# Editing a minibinder against a HEPN AbiU2-like protein

The target is a HEPN AbiU2-like domain-containing protein from Flavobacteriaceae.

Target sequence: MDEKTTERLLKNYYNARKSWEGWCYLNNIHLKKNNSSIREYVDQNELLYHCRYLLLKDLHIELYKIIKDKNSTSRDNIFKLLRSIGSKEAIQLINELNDFKSELDSLTNTRDKFYAHLDEDYEDFLKSFEIENYYKTFEYIESAIMILGKEKELKELLKKIPSRDEFELKI

Starting binder: MTKKEMLDQIQKAVNQLEQFEDPDDFDSQMKDFEAMAKYVRNSDEYSDEDKKELLKEIEKAIKLAKKEKKKVEKKIKKEKNN

Co-folded model of the target and the binder:
Amino acid sequence: MDEKTTERLLKNYYNARKSWEGWCYLNNIHLKKNNSSIREYVDQNELLYHCRYLLLKDLHIELYKIIKDKNSTSRDNIFKLLRSIGSKEAIQLINELNDFKSELDSLTNTRDKFYAHLDEDYEDFLKSFEIENYYKTFEYIESAIMILGKEKELKELLKKIPSRDEFELKI
Amino acid sequence: MTKKEMLDQIQKAVNQLEQFEDPDDFDSQMKDFEAMAKYVRNSDEYSDEDKKELLKEIEKAIKLAKKEKKKVEKKIKKEKNN
Repeated sequence: MDEKTTERLLKNYYNARKSWEGWCYLNNIHLKKNNSSIREYVDQNELLYHCRYLLLKDLHIELYKIIKDKNSTSRDNIFKLLRSIGSKEAIQLINELNDFKSELDSLTNTRDKFYAHLDEDYEDFLKSFEIENYYKTFEYIESAIMILGKEKELKELLKKIPSRDEFELKI
Repeated sequence: MTKKEMLDQIQKAVNQLEQFEDPDDFDSQMKDFEAMAKYVRNSDEYSDEDKKELLKEIEKAIKLAKKEKKKVEKKIKKEKNN
């Protein structure tokens, strides 16, 4: 197994997960300490609104690197890595990913829209936003990391990632 | 993975081909079929007879994916010219 390939996957996962946790905090999503004023404060603060938007964009940029099965690049996405392992578990996860294809495509198409800077597409994003697709996508990525034999490294990364419940914006 | 489970997975993937609008999706699915073929060839779970049947079904699936890819490519070309 190529150590550089796995290191890039773990780096992309780490970046995507950090952006997701930060974005969830700034939108008051599934917080243990319920503070409904966080989202309202961010909505009215130009700098924080922009930062929240940048976290969302970075989330989709980093997820794209992981989940987009693109033939024309040497990019190491989870499909390519799972195919190279070719174990029973890898083949089964590929099947689950293919059953989830429309949801994965929604995520990668969102990155393409952000890359094109189409503001009206952000409103369309909000209409089609399904939070469970993001949770499930992270579960699939984490399963792939474990199938690749990197469960220890995944656990170490999860300790480093700030939880949305660890943030504290003073307002 | 049992023979039945593998055949069901192949058939499910074949059924999904008609939904693809992007030619690259066919390439992705063909790579998945090749990974399935590699797993079948290397597995101790199947008799030689079952391996032959499974590999034949995978070959049929790949040929179908190539055929459907060309249909989609022709549809895209016609839409550009109109």

All structures and binding effects described here are predicted by computation, and none has been measured.

## 1. K31E

K31E, in the binder's second helix, is computed to be favorable and becomes the incumbent. The lysine hydrogen-bonds to target N71 and lies against the like-charged R83. Glutamate still rests on R83 but forms salt bridges with it and target K80. The charge match plausibly outweighs losing the N71 bond and binder S28's bond to the backbone of target D69.

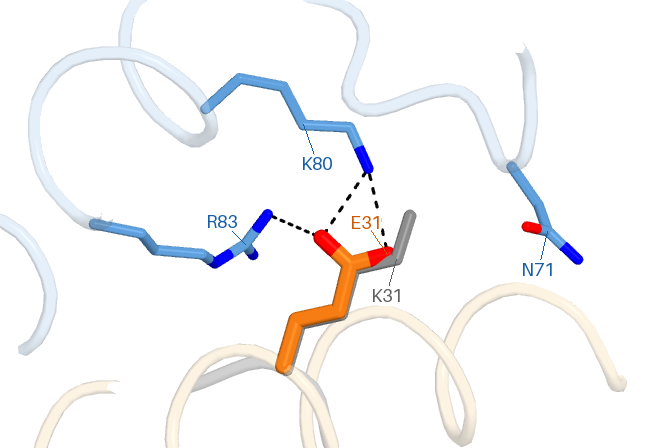
K31E with target N71, K80 and R83; the old side chain is gray, the new one orange and target residues blue. In every panel, a dashed line is a polar contact in that particular model; the text goes by what most predictions agree on, which may be fewer bonds.

## 2. Y46F

Y46F makes no appreciable difference to the score, so the incumbent stays. Neither ring at this loop position holds a steady contact with the target. Elsewhere, binder M36 settles against target I91 without evident benefit.

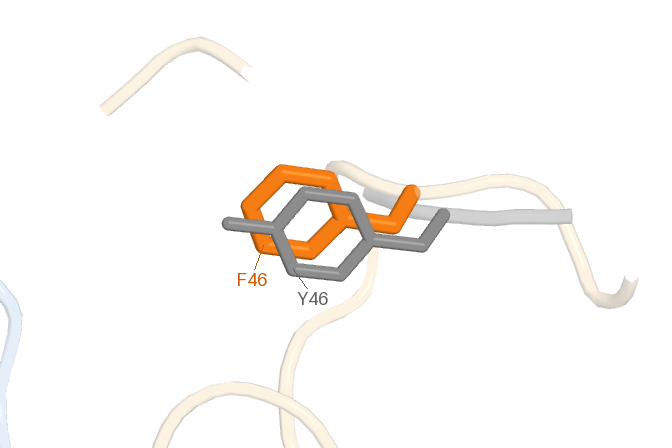
Y46F, with no target residue near enough to draw.

## 3. M1Q and E31D

Together, M1Q and E31D are computed to be neutral and are not kept. At the binder's N-terminus, glutamine retains methionine's contact with target K88 but not Q92. The shorter acid at position 31 still pairs with target R83 and exchanges K80 for K70, suggesting that this basic patch accommodates either acid.

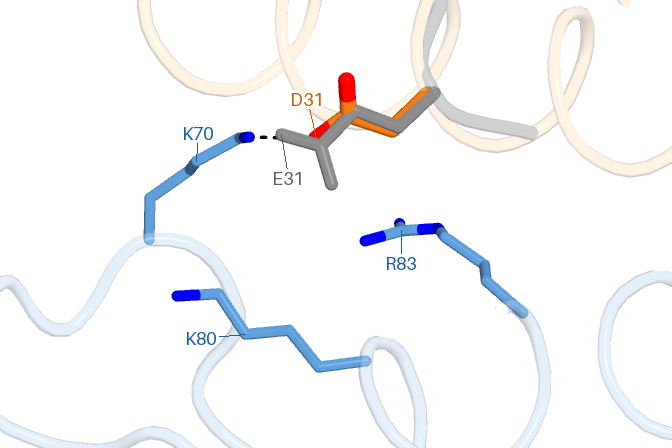
E31D beside target K70, K80 and R83.

## 4. Q9T and Y39L

The pair Q9T and Y39L is inferior by the score and is dropped. In the binder's first helix, Q9 hydrogen-bonds to the backbone of target I91 and leans on N95, whereas threonine only grazes N95. In the second helix, leucine keeps tyrosine's target partners S87, K88 and I91. Binder M1 also loses target Q92. Both replacements are smaller and may fit less closely, but their effects cannot be separated.

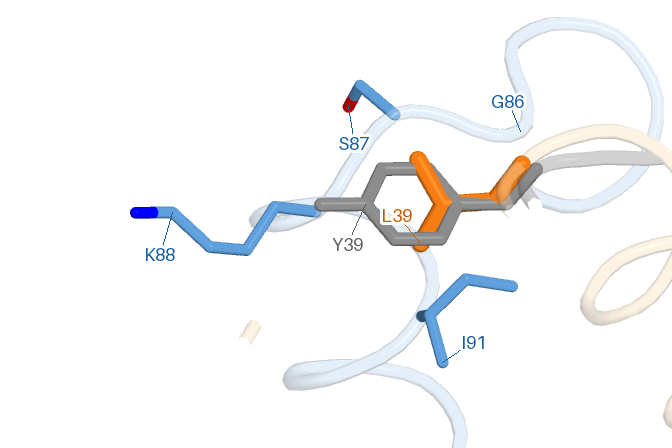
Y39L with target G86, S87, K88 and I91.

## 5. D24N

By the score, D24N is about level with the incumbent, which remains. The aspartate, in the binder's second helix, has no lasting target contact. Asparagine touches target K70, but this apparently adds little.

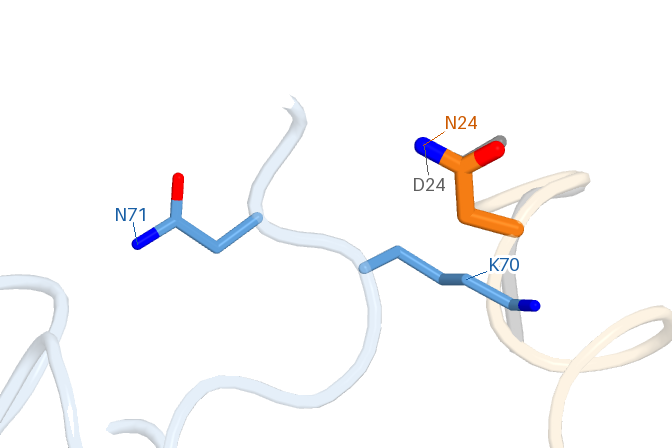
D24N near target K70 and N71.

## 6. D27H and Y39Q

Combining D27H with Y39Q is computed to be strongly unfavorable, and both are discarded. Histidine lies against target N71 and hydrogen-bonds to it, where aspartate has no steady partner, and binder E45 gains a salt bridge to target K88. Glutamine at 39 touches target G86 and I91 but gives up S87 and K88. Losing the broad aromatic ring is a plausible cause, though neither edit is tested alone.

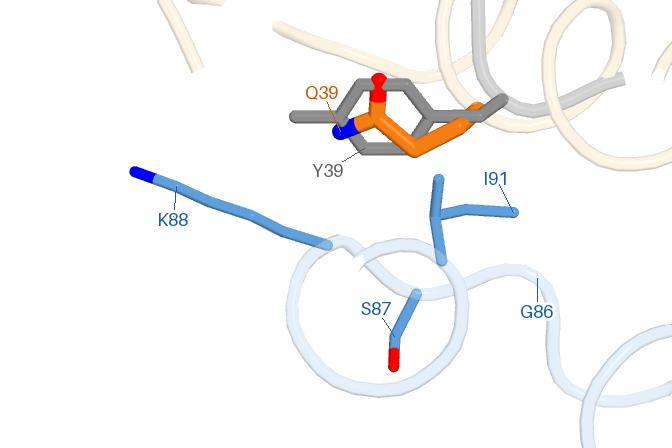
Y39Q alongside target G86, S87, K88 and I91.

## 7. E31W

E31W roughly ties the incumbent by the score and is not adopted. Tryptophan gives up the salt bridges to target K80 and R83 and spreads across D69, K70, N71 and R83, while binder Y39 loses target I91. Wider packing, and relief from the like charge of target D69, may offset these losses.

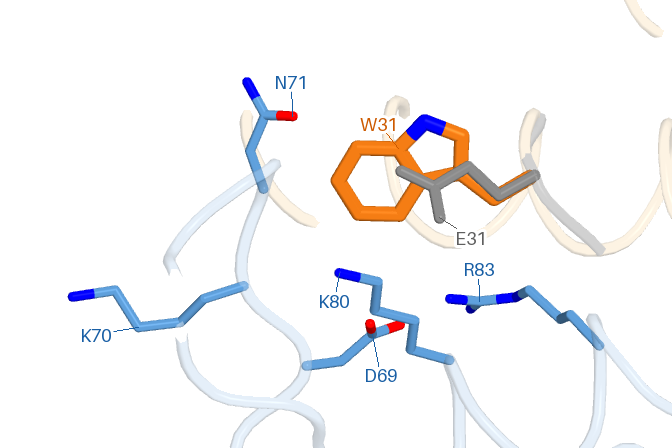
E31W among target D69, K70, N71, K80 and R83.

## 8. K12I and E31P

With K12I and E31P, the design is far inferior by the score, and the incumbent stands. In the first helix, isoleucine merely touches target N95, replacing lysine's hydrogen bond to N95 and salt bridge to D99. Proline stays against target R83 but forms no salt bridges. Among other rearrangements, binder S28 loses its bond to target D69, and binder E5 pairs with target K88. Lost polar contacts and proline's disruption of the second helix could both contribute.

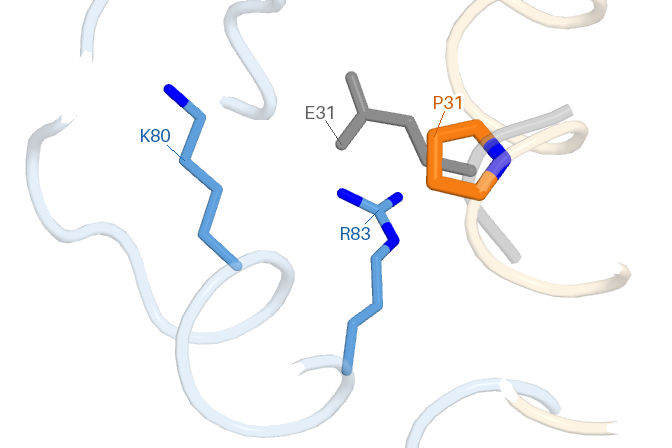
E31P with target K80 and R83.

## 9. M6L and Q9I

M6L plus Q9I is superior by the score, and both first-helix edits join K31E in the incumbent. Position 6 has no steady target contact before or after. Isoleucine at 9 stays against target N95 but lacks glutamine's bond to the I91 backbone. Binder M36 gains target I91 and binder M1 loses target Q92, but both shifts also occur in the unfavorable trial 4. The contacts therefore leave this gain unexplained.

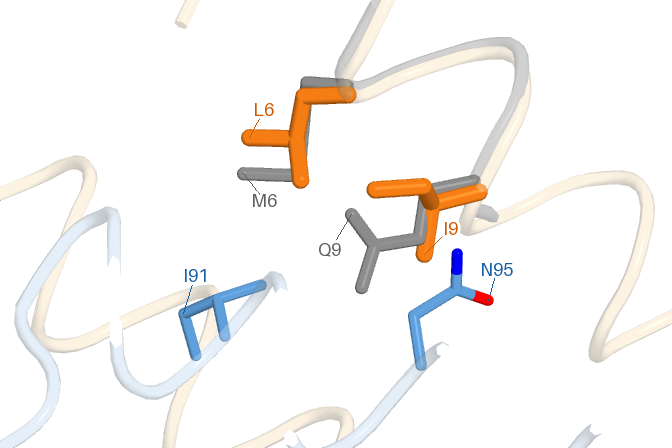
Q9I and M6L with target I91 and N95.

## 10. E31P and A35L

E31P paired with A35L is computed to be unfavorable and is set aside. In the incumbent, both positions lie against target R83, and E31 forms salt bridges with target K70, K80 and R83. The edited binder docks differently, with proline on target L54 and leucine on E46, L47 and H50. A helix-breaking proline, added bulk at 35, or both may disfavor the original placement.

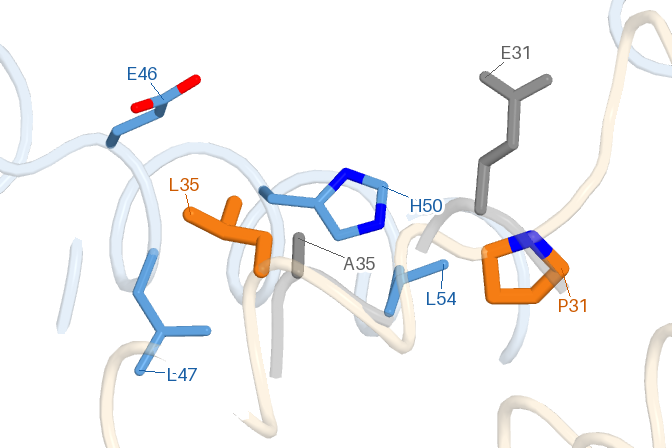
E31P and A35L with target E46, L47, H50 and L54, the old binder overlaid on the new pose.

## 11. L17M and Q29R

L17M and Q29R yield a design that is superior by the score and takes over as incumbent. Neither residue at first-helix position 17 steadily contacts the target. In the second helix, arginine just brushes target N98, where glutamine has no stable partner. Binder Q16 and D27 gain hydrogen bonds to target D99 and N71, respectively, while binder D25 loses its salt bridge to target K101. The benefit may be indirect and cannot be assigned to either edit.

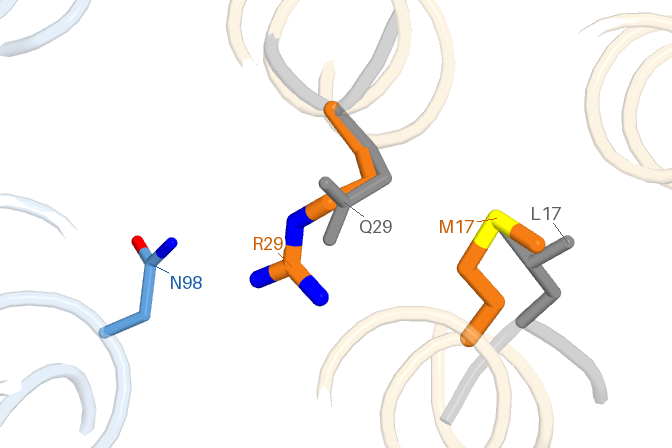
Q29R and L17M with target N98.

## 12. D27G

D27G is computed to be neutral and is not carried forward. Glycine removes the hydrogen bond to target N71 and makes no steady contact in its place, suggesting that this newly gained bond is dispensable.

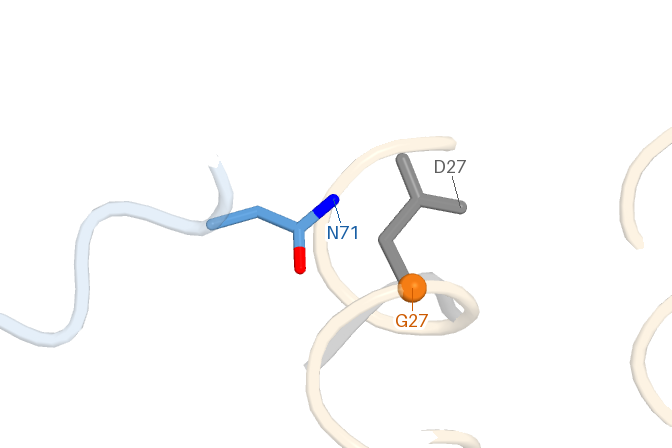
D27G beside target N71.

## 13. E31L and D32I

The double edit E31L and D32I is far inferior by the score and is rejected. In the incumbent, both acids form salt bridges with target R83. Binder E31 also pairs with target K80, while binder D32 rests on target I94 and hydrogen-bonds to N98. The edited binder cannot be placed reliably, so its contacts are unknown. Since position 31 tolerates tryptophan, losing D32 is the likelier cause, although it is never changed alone.

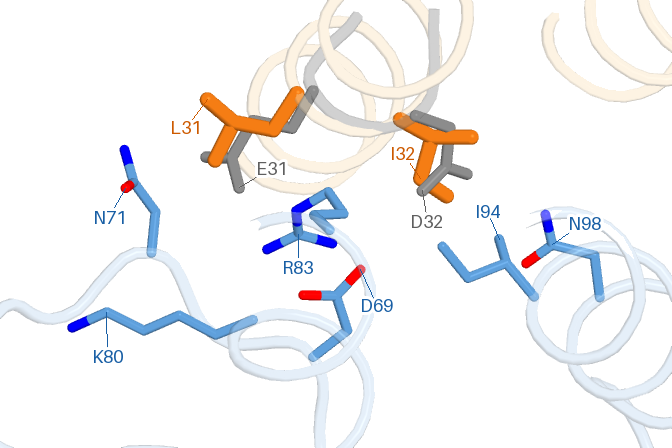
D32I and E31L with target D69, N71, K80, R83, I94 and N98.

## 14. A35Y

On its own, A35Y is computed to be strongly unfavorable, so alanine stays. The alanine sits against target R83, whereas tyrosine finds no steady contact. The binder shifts, losing K12's hydrogen bond to target N95, D32's contact with target I94 and M36's with target I91. The ring probably has too little room here.

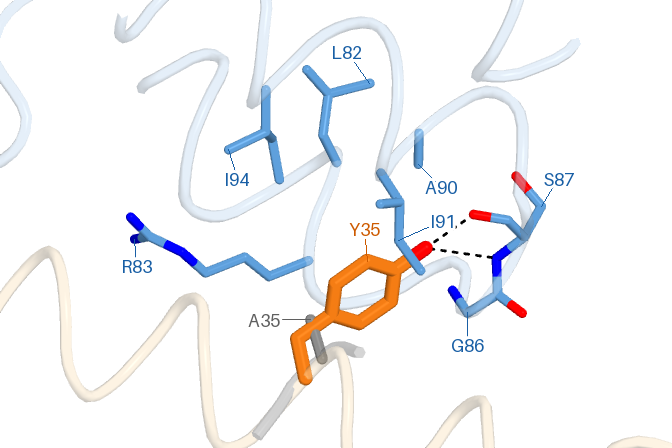
A35Y with target L82, R83, G86, S87, A90, I91 and I94.

## 15. S28T and E31K

S28T with E31K leaves the score essentially unchanged, and the incumbent is retained. Threonine trades serine's hydrogen bond to target D69 for packing against D69, K70 and N71, while its backbone still bonds to target R83. Lysine at 31 touches R83 without the salt bridges, and binder K12 gains packing against target D99. Reversing the first trial's edit thus costs little here, perhaps because threonine or the intervening edits compensate.

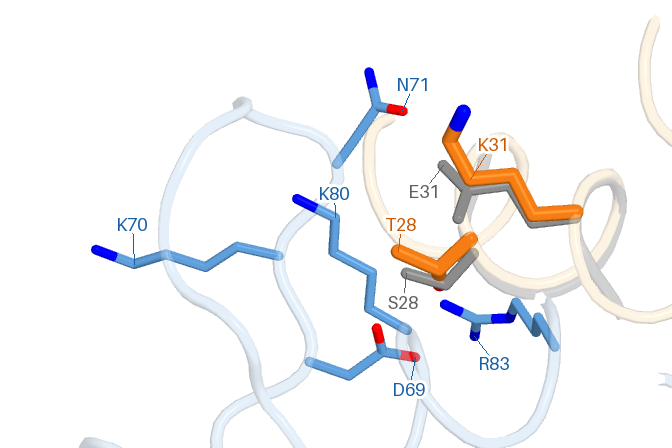
S28T and E31K with target D69, K70, N71, K80 and R83.

## The final design

The best design comes from trial 11 and carries M6L, Q9I, L17M, Q29R and K31E. It is far superior to the start by the score, and its interface is confidently predicted.

Final binder: MTKKELLDIIQKAVNQMEQFEDPDDFDSRMEDFEAMAKYVRNSDEYSDEDKKELLKEIEKAIKLAKKEKKKVEKKIKKEKNN

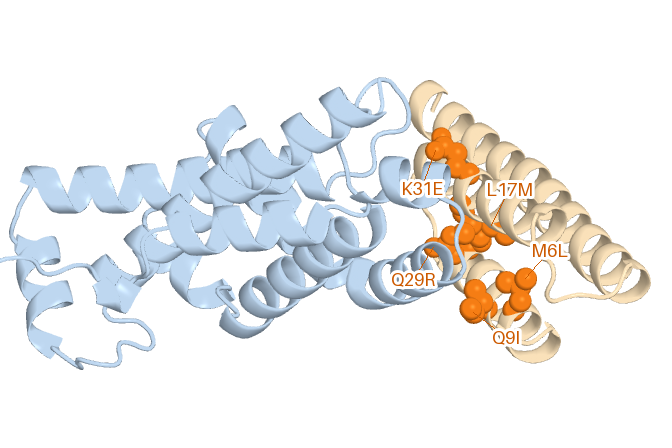
The final complex, with the target pale blue, the binder pale orange and side chains that differ from the start as orange spheres.

## What this target wants

The predictions favor a helix that surrounds target R83 with binder positions 28, 31, 32 and 35. Serine suits 28, as threonine may, and aspartate at 32 appears important for linking target R83, I94 and N98. Glutamate at 31 is the only edit shown to help alone, though an acid is not essential there. Position 35 is best kept small.

Around this center, the favored binder lays M1, M36 and an aromatic Y39 against target I91, rests I9 on target N95, and offers basic K12 and polar Q16 to target D99. L6, I9, M17 and R29 are supported only as parts of paired edits.

The predictions argue against bulk at 35 and, less certainly because the edits come in pairs, against proline at 31, hydrophobic replacement of both acids at 31 and 32, and loss of K12 or Y39.